# Designing a nanobody against a WcaF family acetyltransferase

The surface under the binder joins a helix, a loop rich in aromatic and lysine side chains, and a neighboring strand. It belongs to a WcaF family extracellular polysaccharide biosynthesis acetyltransferase from Bacteroidales, possibly represented here by just one domain.

Target: LLRIFGAKIGKNVIIKNNVGIKFPWKITIGDNVWLGEYVWIDNIDKVEIENDVCISQGALLLTGNHDYTKPTFNYRNAPIYIEEGAWIGAKTVVCPGVKVHSHAILTVGSIATKDLETYSIYQGNPAVKIRNRIIN

Starting nanobody: QVKLEESGGGLVQAGGSLRLSCAASGRTYIVNAMGWFRQTPGKERELVAAIFFDPIYTHYADSVKGRFTISRDNAKSTVYLQMNSLKPEDTAVYYCAAYNSRNLGVYWGPGTQVTVSS

Predicted starting complex, target first:
């Protein structure tokens, strides 16, 4: 159904119950992606999710914010990119303009306000690198 | 439940115009976008135009850009598709659809026939 509204969605994509996507035509999802229950993708700007990404339940991907410097509450938007193999933990927030680089991990409950480096594990609010991700 | 009812379809000669209307009723507050899809025999439904409510954004298929305009009335219950410069290839059943971004739900109208004669 999402493809009908212009979403580009790859193969073997699992979208659990109560996942929300604001603008289907502004999302691209690669192969073998998991979107957990209650994930909200507020993609007023583009969201690109590459292959083999897991986005765990309750995560929030927020590309937009109101411009508090304006009386009209105009949107300030920036895209989100989630690169191949990244893991977005449960109840996390990915802020506007963040790139989550390949195989990065945003641990449960963390808030990403800056890009996450490849093969790195980030924790906290704001999330900071706490160690390298080692895959054997 | 959201119910959709289309009107305005019919027969028109090439180069002519039609205006489709779609009235939404029921739990319309859960709907954040409405749009028009079309289907010819033997093919799947394809997106023609969509309008999103907050923020307001319109989207069009390449095949209709510059010819079709989607709009919404101020009461937020009805959307329109103004179809100008119609071509025989625009002949299809046109379906109104409503989208709930919070559960990815789609509601469909029964469809209205548009026939463009050469």
């Amino acid at each position: 159904l999402l493809r009908i509204f212009g979403a580009k969605i790859g193969k073997n994509v699992i979208i659990k119950n109560n996942v929300g996507i604001k603008f289907p035509w502004k999302i691209t999802i690669g192969d073998n992606v998991w979107l957990g229950e209650y994930v909200w993708i507020d993609n007023i700007d583009k969201v690109e999710i590459e292959n083999d990404v897991c986005i765990s339940q309750g995560a929030l991907l927020l590309t937009g914010n109101h411009d508090y410097t304006k009386p009209t509450f105009n949107y300030r938007n920036a895209p989100i990119y989630i690169e191949e193999g990244a893991w977005i933990g449960a109840k996390t927030v990915v802020c506007p303009g963040v790139k989550v680089h390949s195989h990065a991990i945003l641990t449960v409950g963390s808030i990403a306000t800056k890009d996450l480096e490849t093969y790195s594990i980030y924790q906290g609010n704001p999330a900071v690198k706490i160690r390298n991700r080692i895959i054997n | 439940q959201v119910k959709l009812e289309e009107s305005g379809g019919g027969l028109v000669q090439a180069g002519g115009s039609l205006r489709l209307s779609c009235a939404a009723s029921g739990r319309t507050y859960i709907v954040n976008a409405m749009g028009w899809f079309r289907q010819t025999p033997g093919k799947e439904r394809e997106l023609v135009a969509a309008i999103f409510f907050d923020p307001i954004y319109t989207h069009y298929a390449d095949s209709v850009k510059g010819r079709f305009t989607i709009s919404r009335d101020n009461a937020k219950s009805t959307v329109y598709l103004q179809m100008n410069s119609l071509k025989p290839e625009d002949t299809a059943v046109y379906y109104c659809a409503a989208y709930n971004s919070r559960n990815l739900g789609v509601y469909w109208g029964p469809g209205t026939q548009v026939t463009v004669s050469s």

Numbering runs sequentially along each chain, without an antibody scheme. All complexes are modeled, and all outcomes are predictions rather than measurements.

Initially, the binder's CDR2 lies against target F23, P24 and W25. CDR3 reaches target L2 and F5 in the helix, V19 to I21 in the loop and W40 in the strand, while framework F37 meets target I4 and F5. Each variant carries replacements in the binder and is compared with the reference, the best design so far.

## 1. F52N, Y57E

The predicted effect of F52N and Y57E in CDR2 is positive. N52 keeps contact with target F23 and W25 but gives up P24. Position 57 trades target W25 for F23 and a salt bridge with K26, and binder L47 gains target F5. The charge pairing plausibly helps, although the replacements are not separated. Both enter the reference.

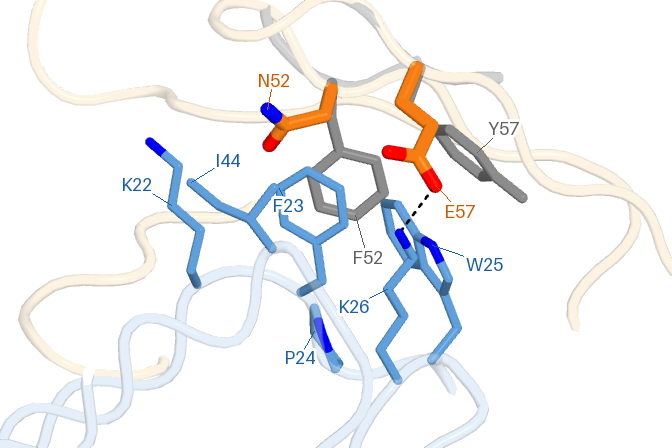
F52N and Y57E near target K22 to K26, with old side chains gray, new ones orange and target residues blue. These views use one predicted model apiece and draw its polar contacts as dashes; the text goes by what most predictions agree on, which may be fewer bonds.

## 2. A50V, S101V, R102Y

Together, A50V, S101V and R102Y underperform in silico. In the reference, A50 touches target W25, S101 forms a backbone-to-backbone hydrogen bond with target I21, and R102 rests on target W40. The variant cannot be placed reliably, so contacts offer no explanation. The reference stands.

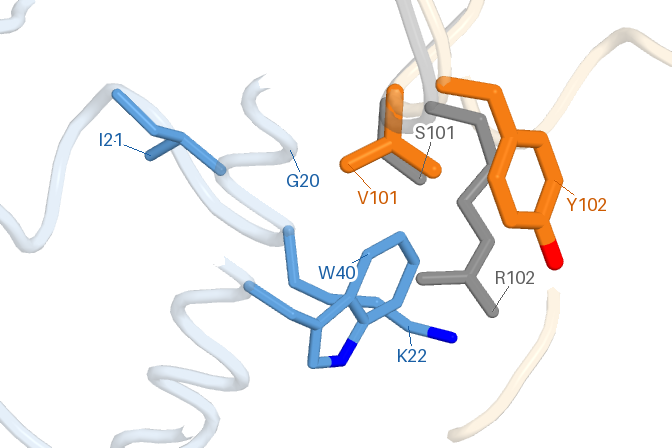
S101V and R102Y with target G20, I21, K22 and W40.

## 3. A33L, Y99L, V106T

Combining A33L, Y99L and V106T is expected to enhance affinity. In CDR1, alanine has no steady contact, whereas L33 reaches target F5, P24 and W25. L99 retains target P24 but loses F5 and the tyrosine's hydrogen bond to the I21 backbone. T106 still meets target L1 and F5. The new nonpolar contact at 33 may outweigh these losses and a few others nearby. All three carry forward.

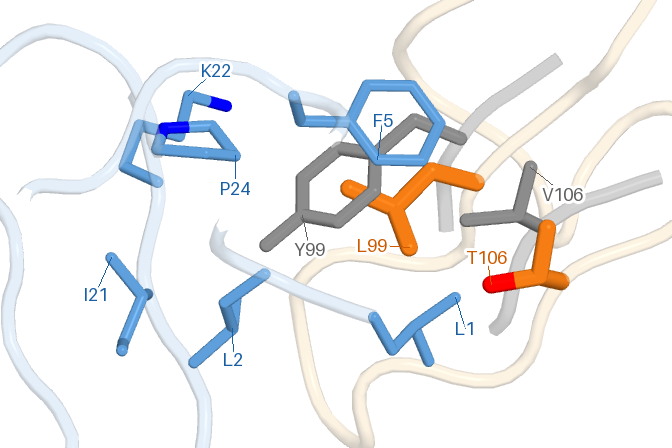
Y99L and V106T with target L1, L2, F5, I21 and P24.

## 4. S101G, N103P, L104M

S101G, N103P and L104M are predicted to be strongly deleterious. They alter the CDR3 stretch that bonds to target I21, grazes N18 to G20 and touches L2. No dependable binding mode emerges. Glycine loosens a backbone and proline constrains it, so the loop's shape may be disturbed.

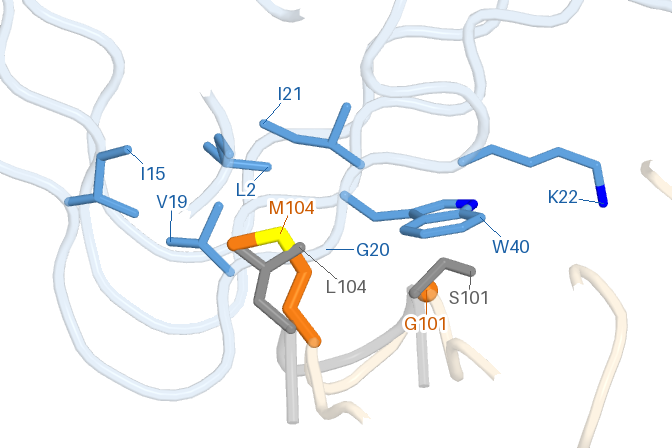
L104M and S101G with target L2, V19, I21 and W40.

## 5. S101V

Alone, S101V is predicted to be neutral. Valine preserves the backbone bond to target I21 and the contact with K22, and adds W40. An extra contact need not bring a gain, and serine stays.

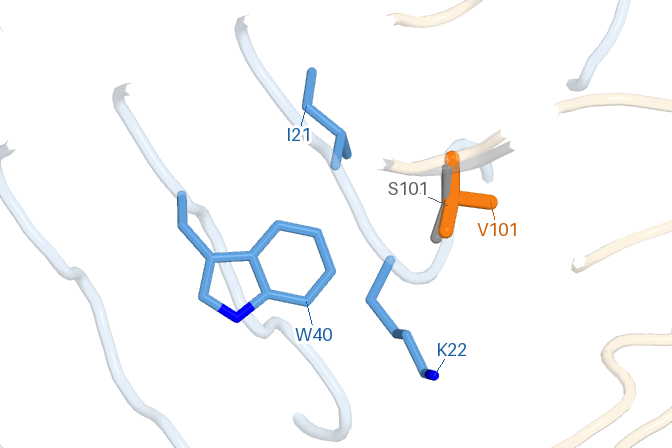
S101V with target I21, K22 and W40.

## 6. S101L, L104M

Pairing S101L with L104M is expected to reduce affinity sharply. The modeled placement is uncertain, leaving the contacts of 101 with target I21 and K22, and of 104 with L2, unresolved. L104M recurs from variant 4, which makes it a suspect, but leucine could also be too bulky at 101.

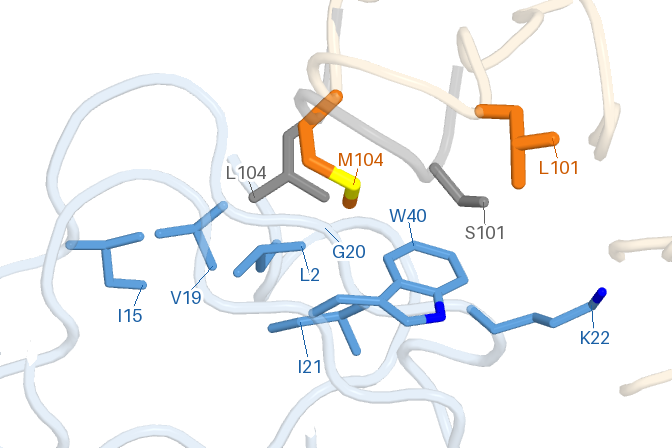
L104M and S101L with target L2, I21, K22 and W40.

## 7. L33V, N103Q, L104R

For L33V, N103Q and L104R, the predicted effect is strongly negative, and no trustworthy complex results. Valine may fall short of target F5, P24 and W25, while arginine puts a charge where leucine touches target L2. Neither explanation is isolated.

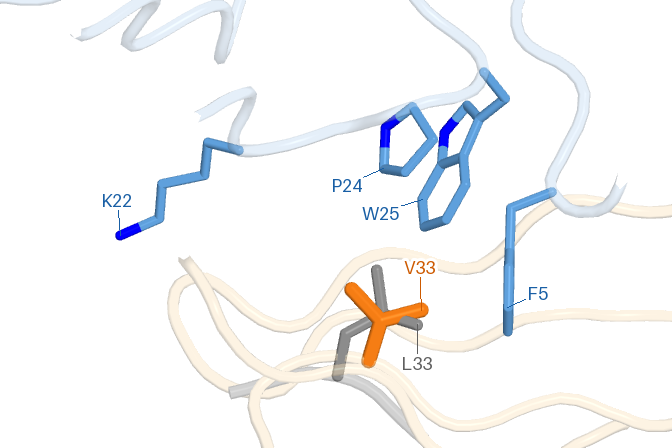
L33V with target F5, K22, P24 and W25.

## 8. A50L, S101V, G105K

The variant with A50L, S101V and G105K outperforms the reference in silico. L50 keeps target W25 and extends to F5, while binder L47 loses F5 and L99 loses target P24. V101 again adds target W40, and position 105 has no steady contact before or after. Since S101V alone is neutral, L50 is a plausible source of the gain, though unproven. All three are retained.

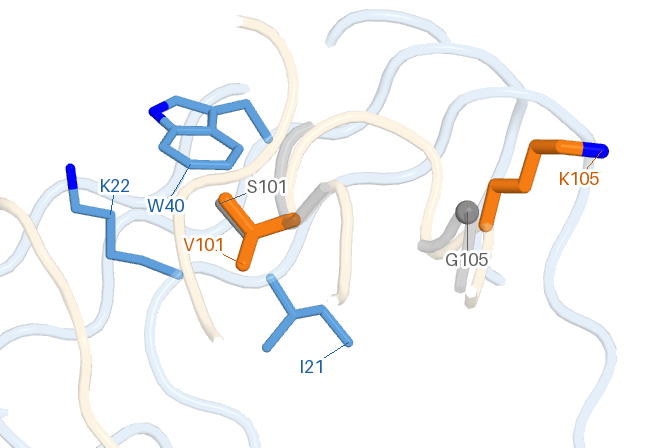
S101V and G105K with target I21, K22 and W40.

## 9. D54Y, V101I, L104F

D54Y, V101I and L104F underperform by a wide margin in silico. In the reference, D54 makes a backbone hydrogen bond to target K22, V101 lies against K22 and W40, and L104 meets L2, V19 and I21. Each replacement is larger, so crowding is conceivable, but the model is too uncertain to show it.

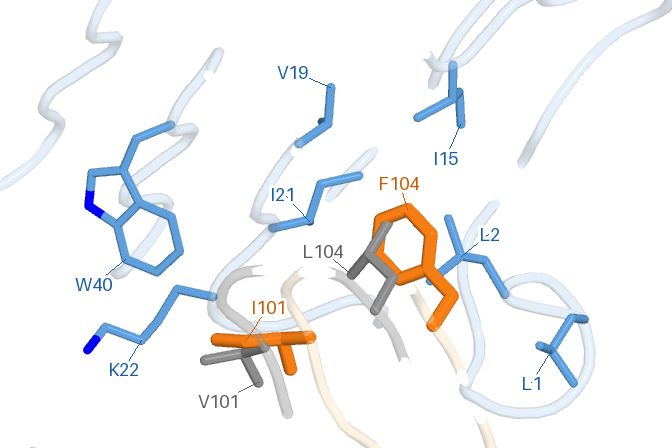
L104F and V101I with target L2, V19, I21, K22 and W40.

## 10. L99N, T106I

With L99N and T106I, a large reduction in affinity is expected. N99 still touches target F5, and I106 adds L1 and I4 to its F5 contact. However, binder V101 loses its backbone bond to target I21 and its contact with K22, and N52 loses its bond to the K22 backbone. Gains on the helix apparently fail to compensate for losses on the loop.

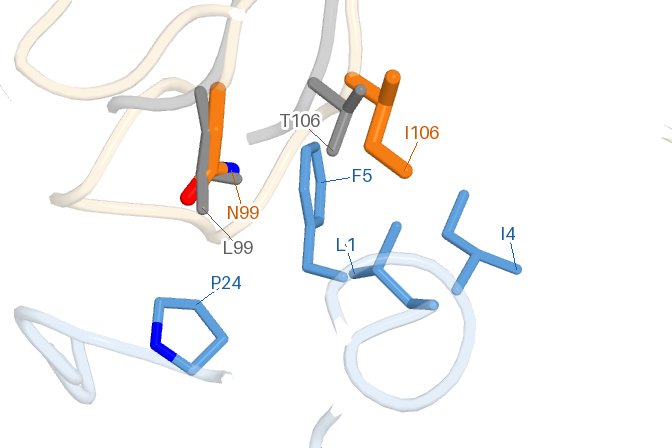
T106I and L99N with target L1, I4, F5 and P24.

## 11. N52R, L104I

The combination of N52R and L104I is predicted to be highly deleterious. R52 keeps target F23 but exchanges a hydrogen bond to the K22 backbone for a positive charge beside that lysine. Binder D54 also loses its bond to K22. I104 contacts target L1 and L2, abandoning V19 and I21. Repulsion and poorer loop contact may both contribute.

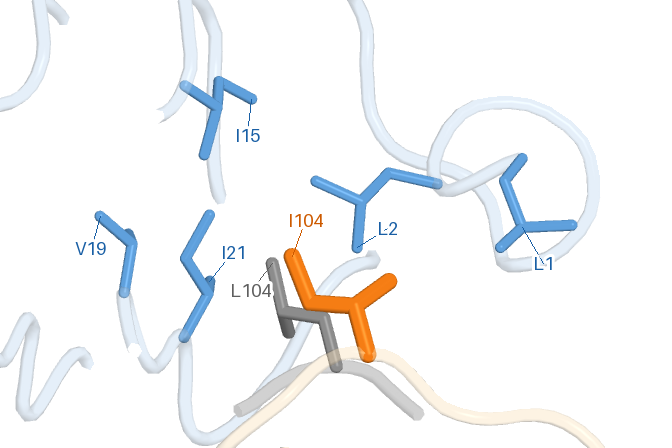
L104I with target L1, L2, V19 and I21.

## 12. L33Y, P55K, L104E

L33Y, P55K and L104E have a strongly negative predicted effect. The original side chains make nonpolar contacts: L33 with target F5, P24 and W25, P55 with F23, and L104 with L2, V19 and I21. Added bulk or charge could disrupt these, but there is no credible docked structure to check.

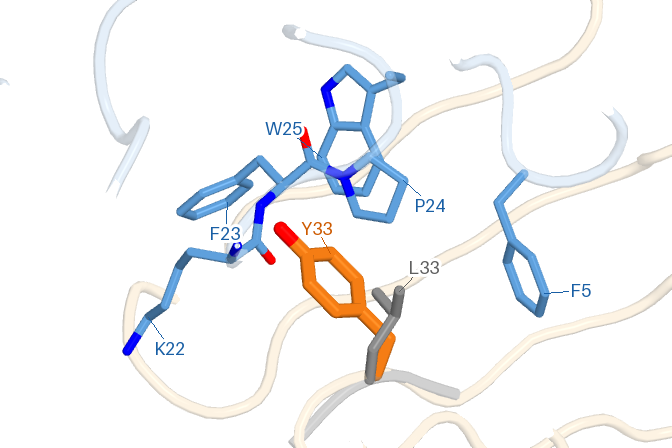
L33Y with target F5 and K22 to W25, the variant superposed on the reference's pose.

## 13. H59M, N103V, T106W

In silico, H59M, N103V and T106W underperform badly. M59 keeps target W25, V103 firms up a faint contact with N18, and W106 adds L1 to F5. These contacts do not explain the decline.

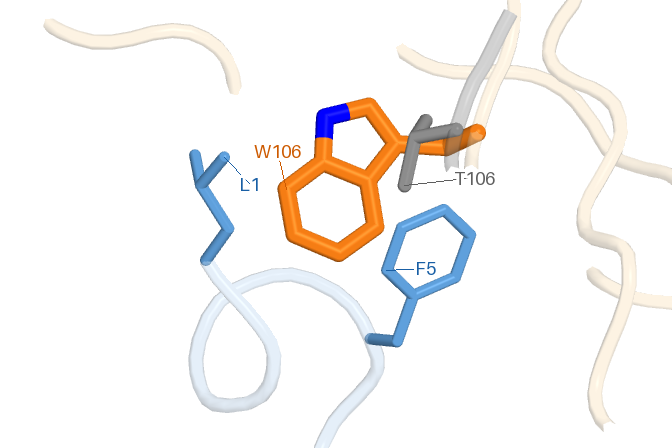
T106W with target L1 and F5.

## 14. N32P, L50S

N32P with L50S is expected to reduce affinity greatly, and the binder's position becomes uncertain. N32 only brushes target K22, but proline could reshape CDR1. Serine removes the nonpolar bulk that L50 presents to target F5 and W25. Either could be responsible.

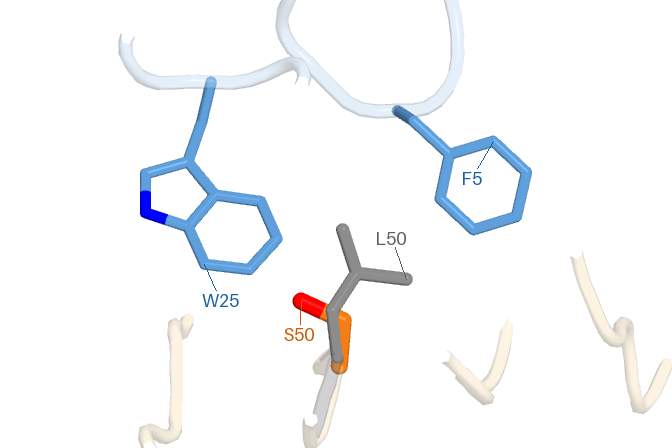
L50S with target F5 and W25.

## 15. N52M

The single replacement N52M is predicted to be beneficial. Methionine forfeits the hydrogen bond to the target K22 backbone but lies against both K22 and F23. A flexible, uncharged side chain probably suits the lysine's hydrocarbon stem and the adjacent ring, without the charge that arginine brings. M52 joins the reference.

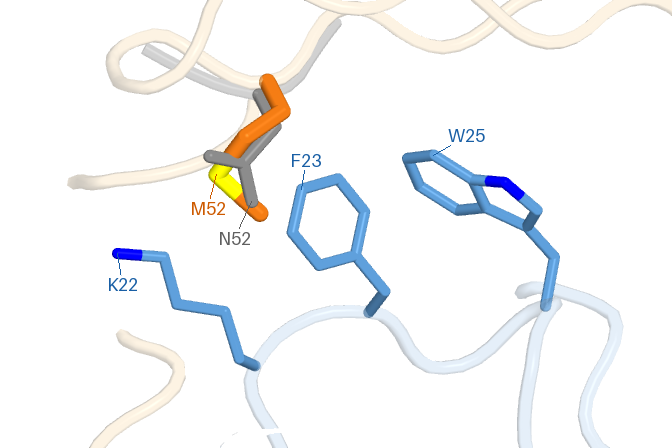
N52M with target K22, F23 and W25.

## 16. H59M

By itself, H59M has a neutral predicted effect. Both side chains touch target W25, and histidine stays. This points toward N103V or T106W as the problem in variant 13, although the reference has since changed.

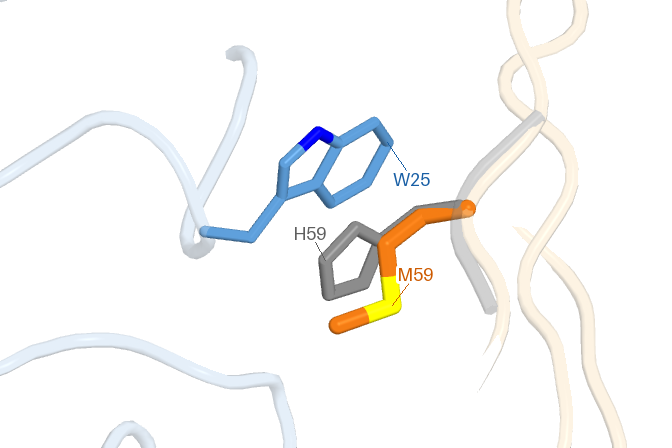
H59M with target W25.

## 17. E57Y

Restoring tyrosine through E57Y is expected to reduce affinity. Y57 keeps target F23 and adds W25, but a hydrogen bond replaces the salt bridge to K26. Charge pairing thus appears more valuable here than extra aromatic contact, and glutamate remains.

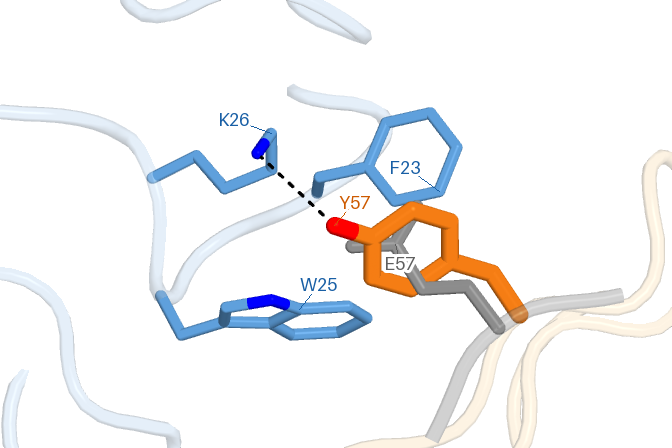
E57Y with target F23, W25 and K26.

## 18. M52L, V101A, R102Y

Jointly, M52L, V101A and R102Y are predicted to be strongly deleterious. L52 still meets target K22 and F23, and Y102 still meets W40. A101 keeps the backbone bond to target I21 but loses W40. That loss hardly explains so large an effect, given how little this contact adds in variant 5. R102Y also appears in variant 2, but is never tested alone.

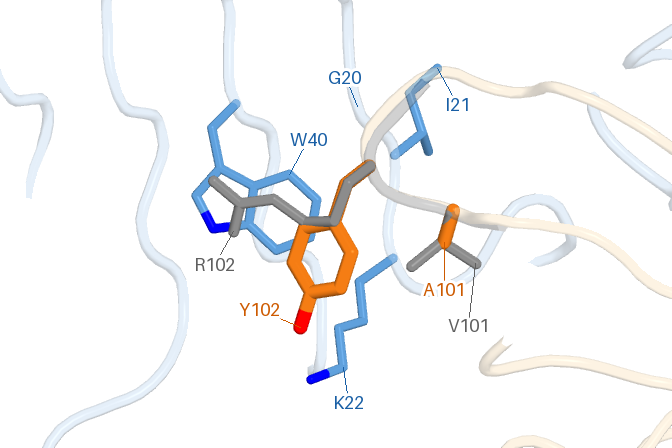
V101A and R102Y with target G20, I21, K22 and W40.

## What this target wants

The best design is variant 15, carrying A33L, A50L, F52M, Y57E, Y99L, S101V, G105K and V106T. It far outperforms the start in silico, and its interface is modeled with confidence.

Final nanobody: QVKLEESGGGLVQAGGSLRLSCAASGRTYIVNLMGWFRQTPGKERELVALIMFDPIETHYADSVKGRFTISRDNAKSTVYLQMNSLKPEDTAVYYCAALNVRNLKTYWGPGTQVTVSS

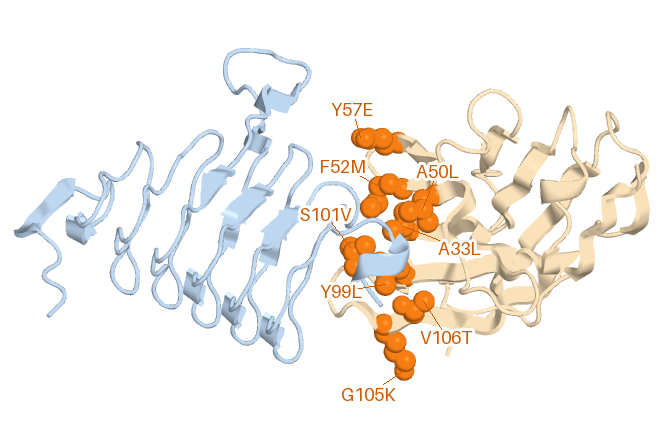
The final complex, with the target pale blue, the binder pale orange and side chains that differ from the start as orange spheres.

The predictions favor nonpolar coverage of target F5, P24 and W25, supplied by binder leucines 33, 50 and 99, with framework F37 and W108 against the helix. Along the target loop, they favor flexible methionine at 52 against K22 and F23, and glutamate at 57 opposite K26. These two preferences have the firmest support, from single replacements.

The favored designs also preserve backbone hydrogen bonds from binder D54 to target K22 and from binder 101 to target I21. Serine or valine serves at 101, and histidine or methionine at 59. R102 stays on target W40, T106 on F5, and L104 against L2, V19 and I21. Every variant replacing L104 fares far worse in silico, though always with other replacements present.

With the same caveat about combined replacements, the predictions argue against positive charge at 52, polar side chains at 50 or 99, added bulk at 106, tyrosine at 102 and proline at 32 or 103.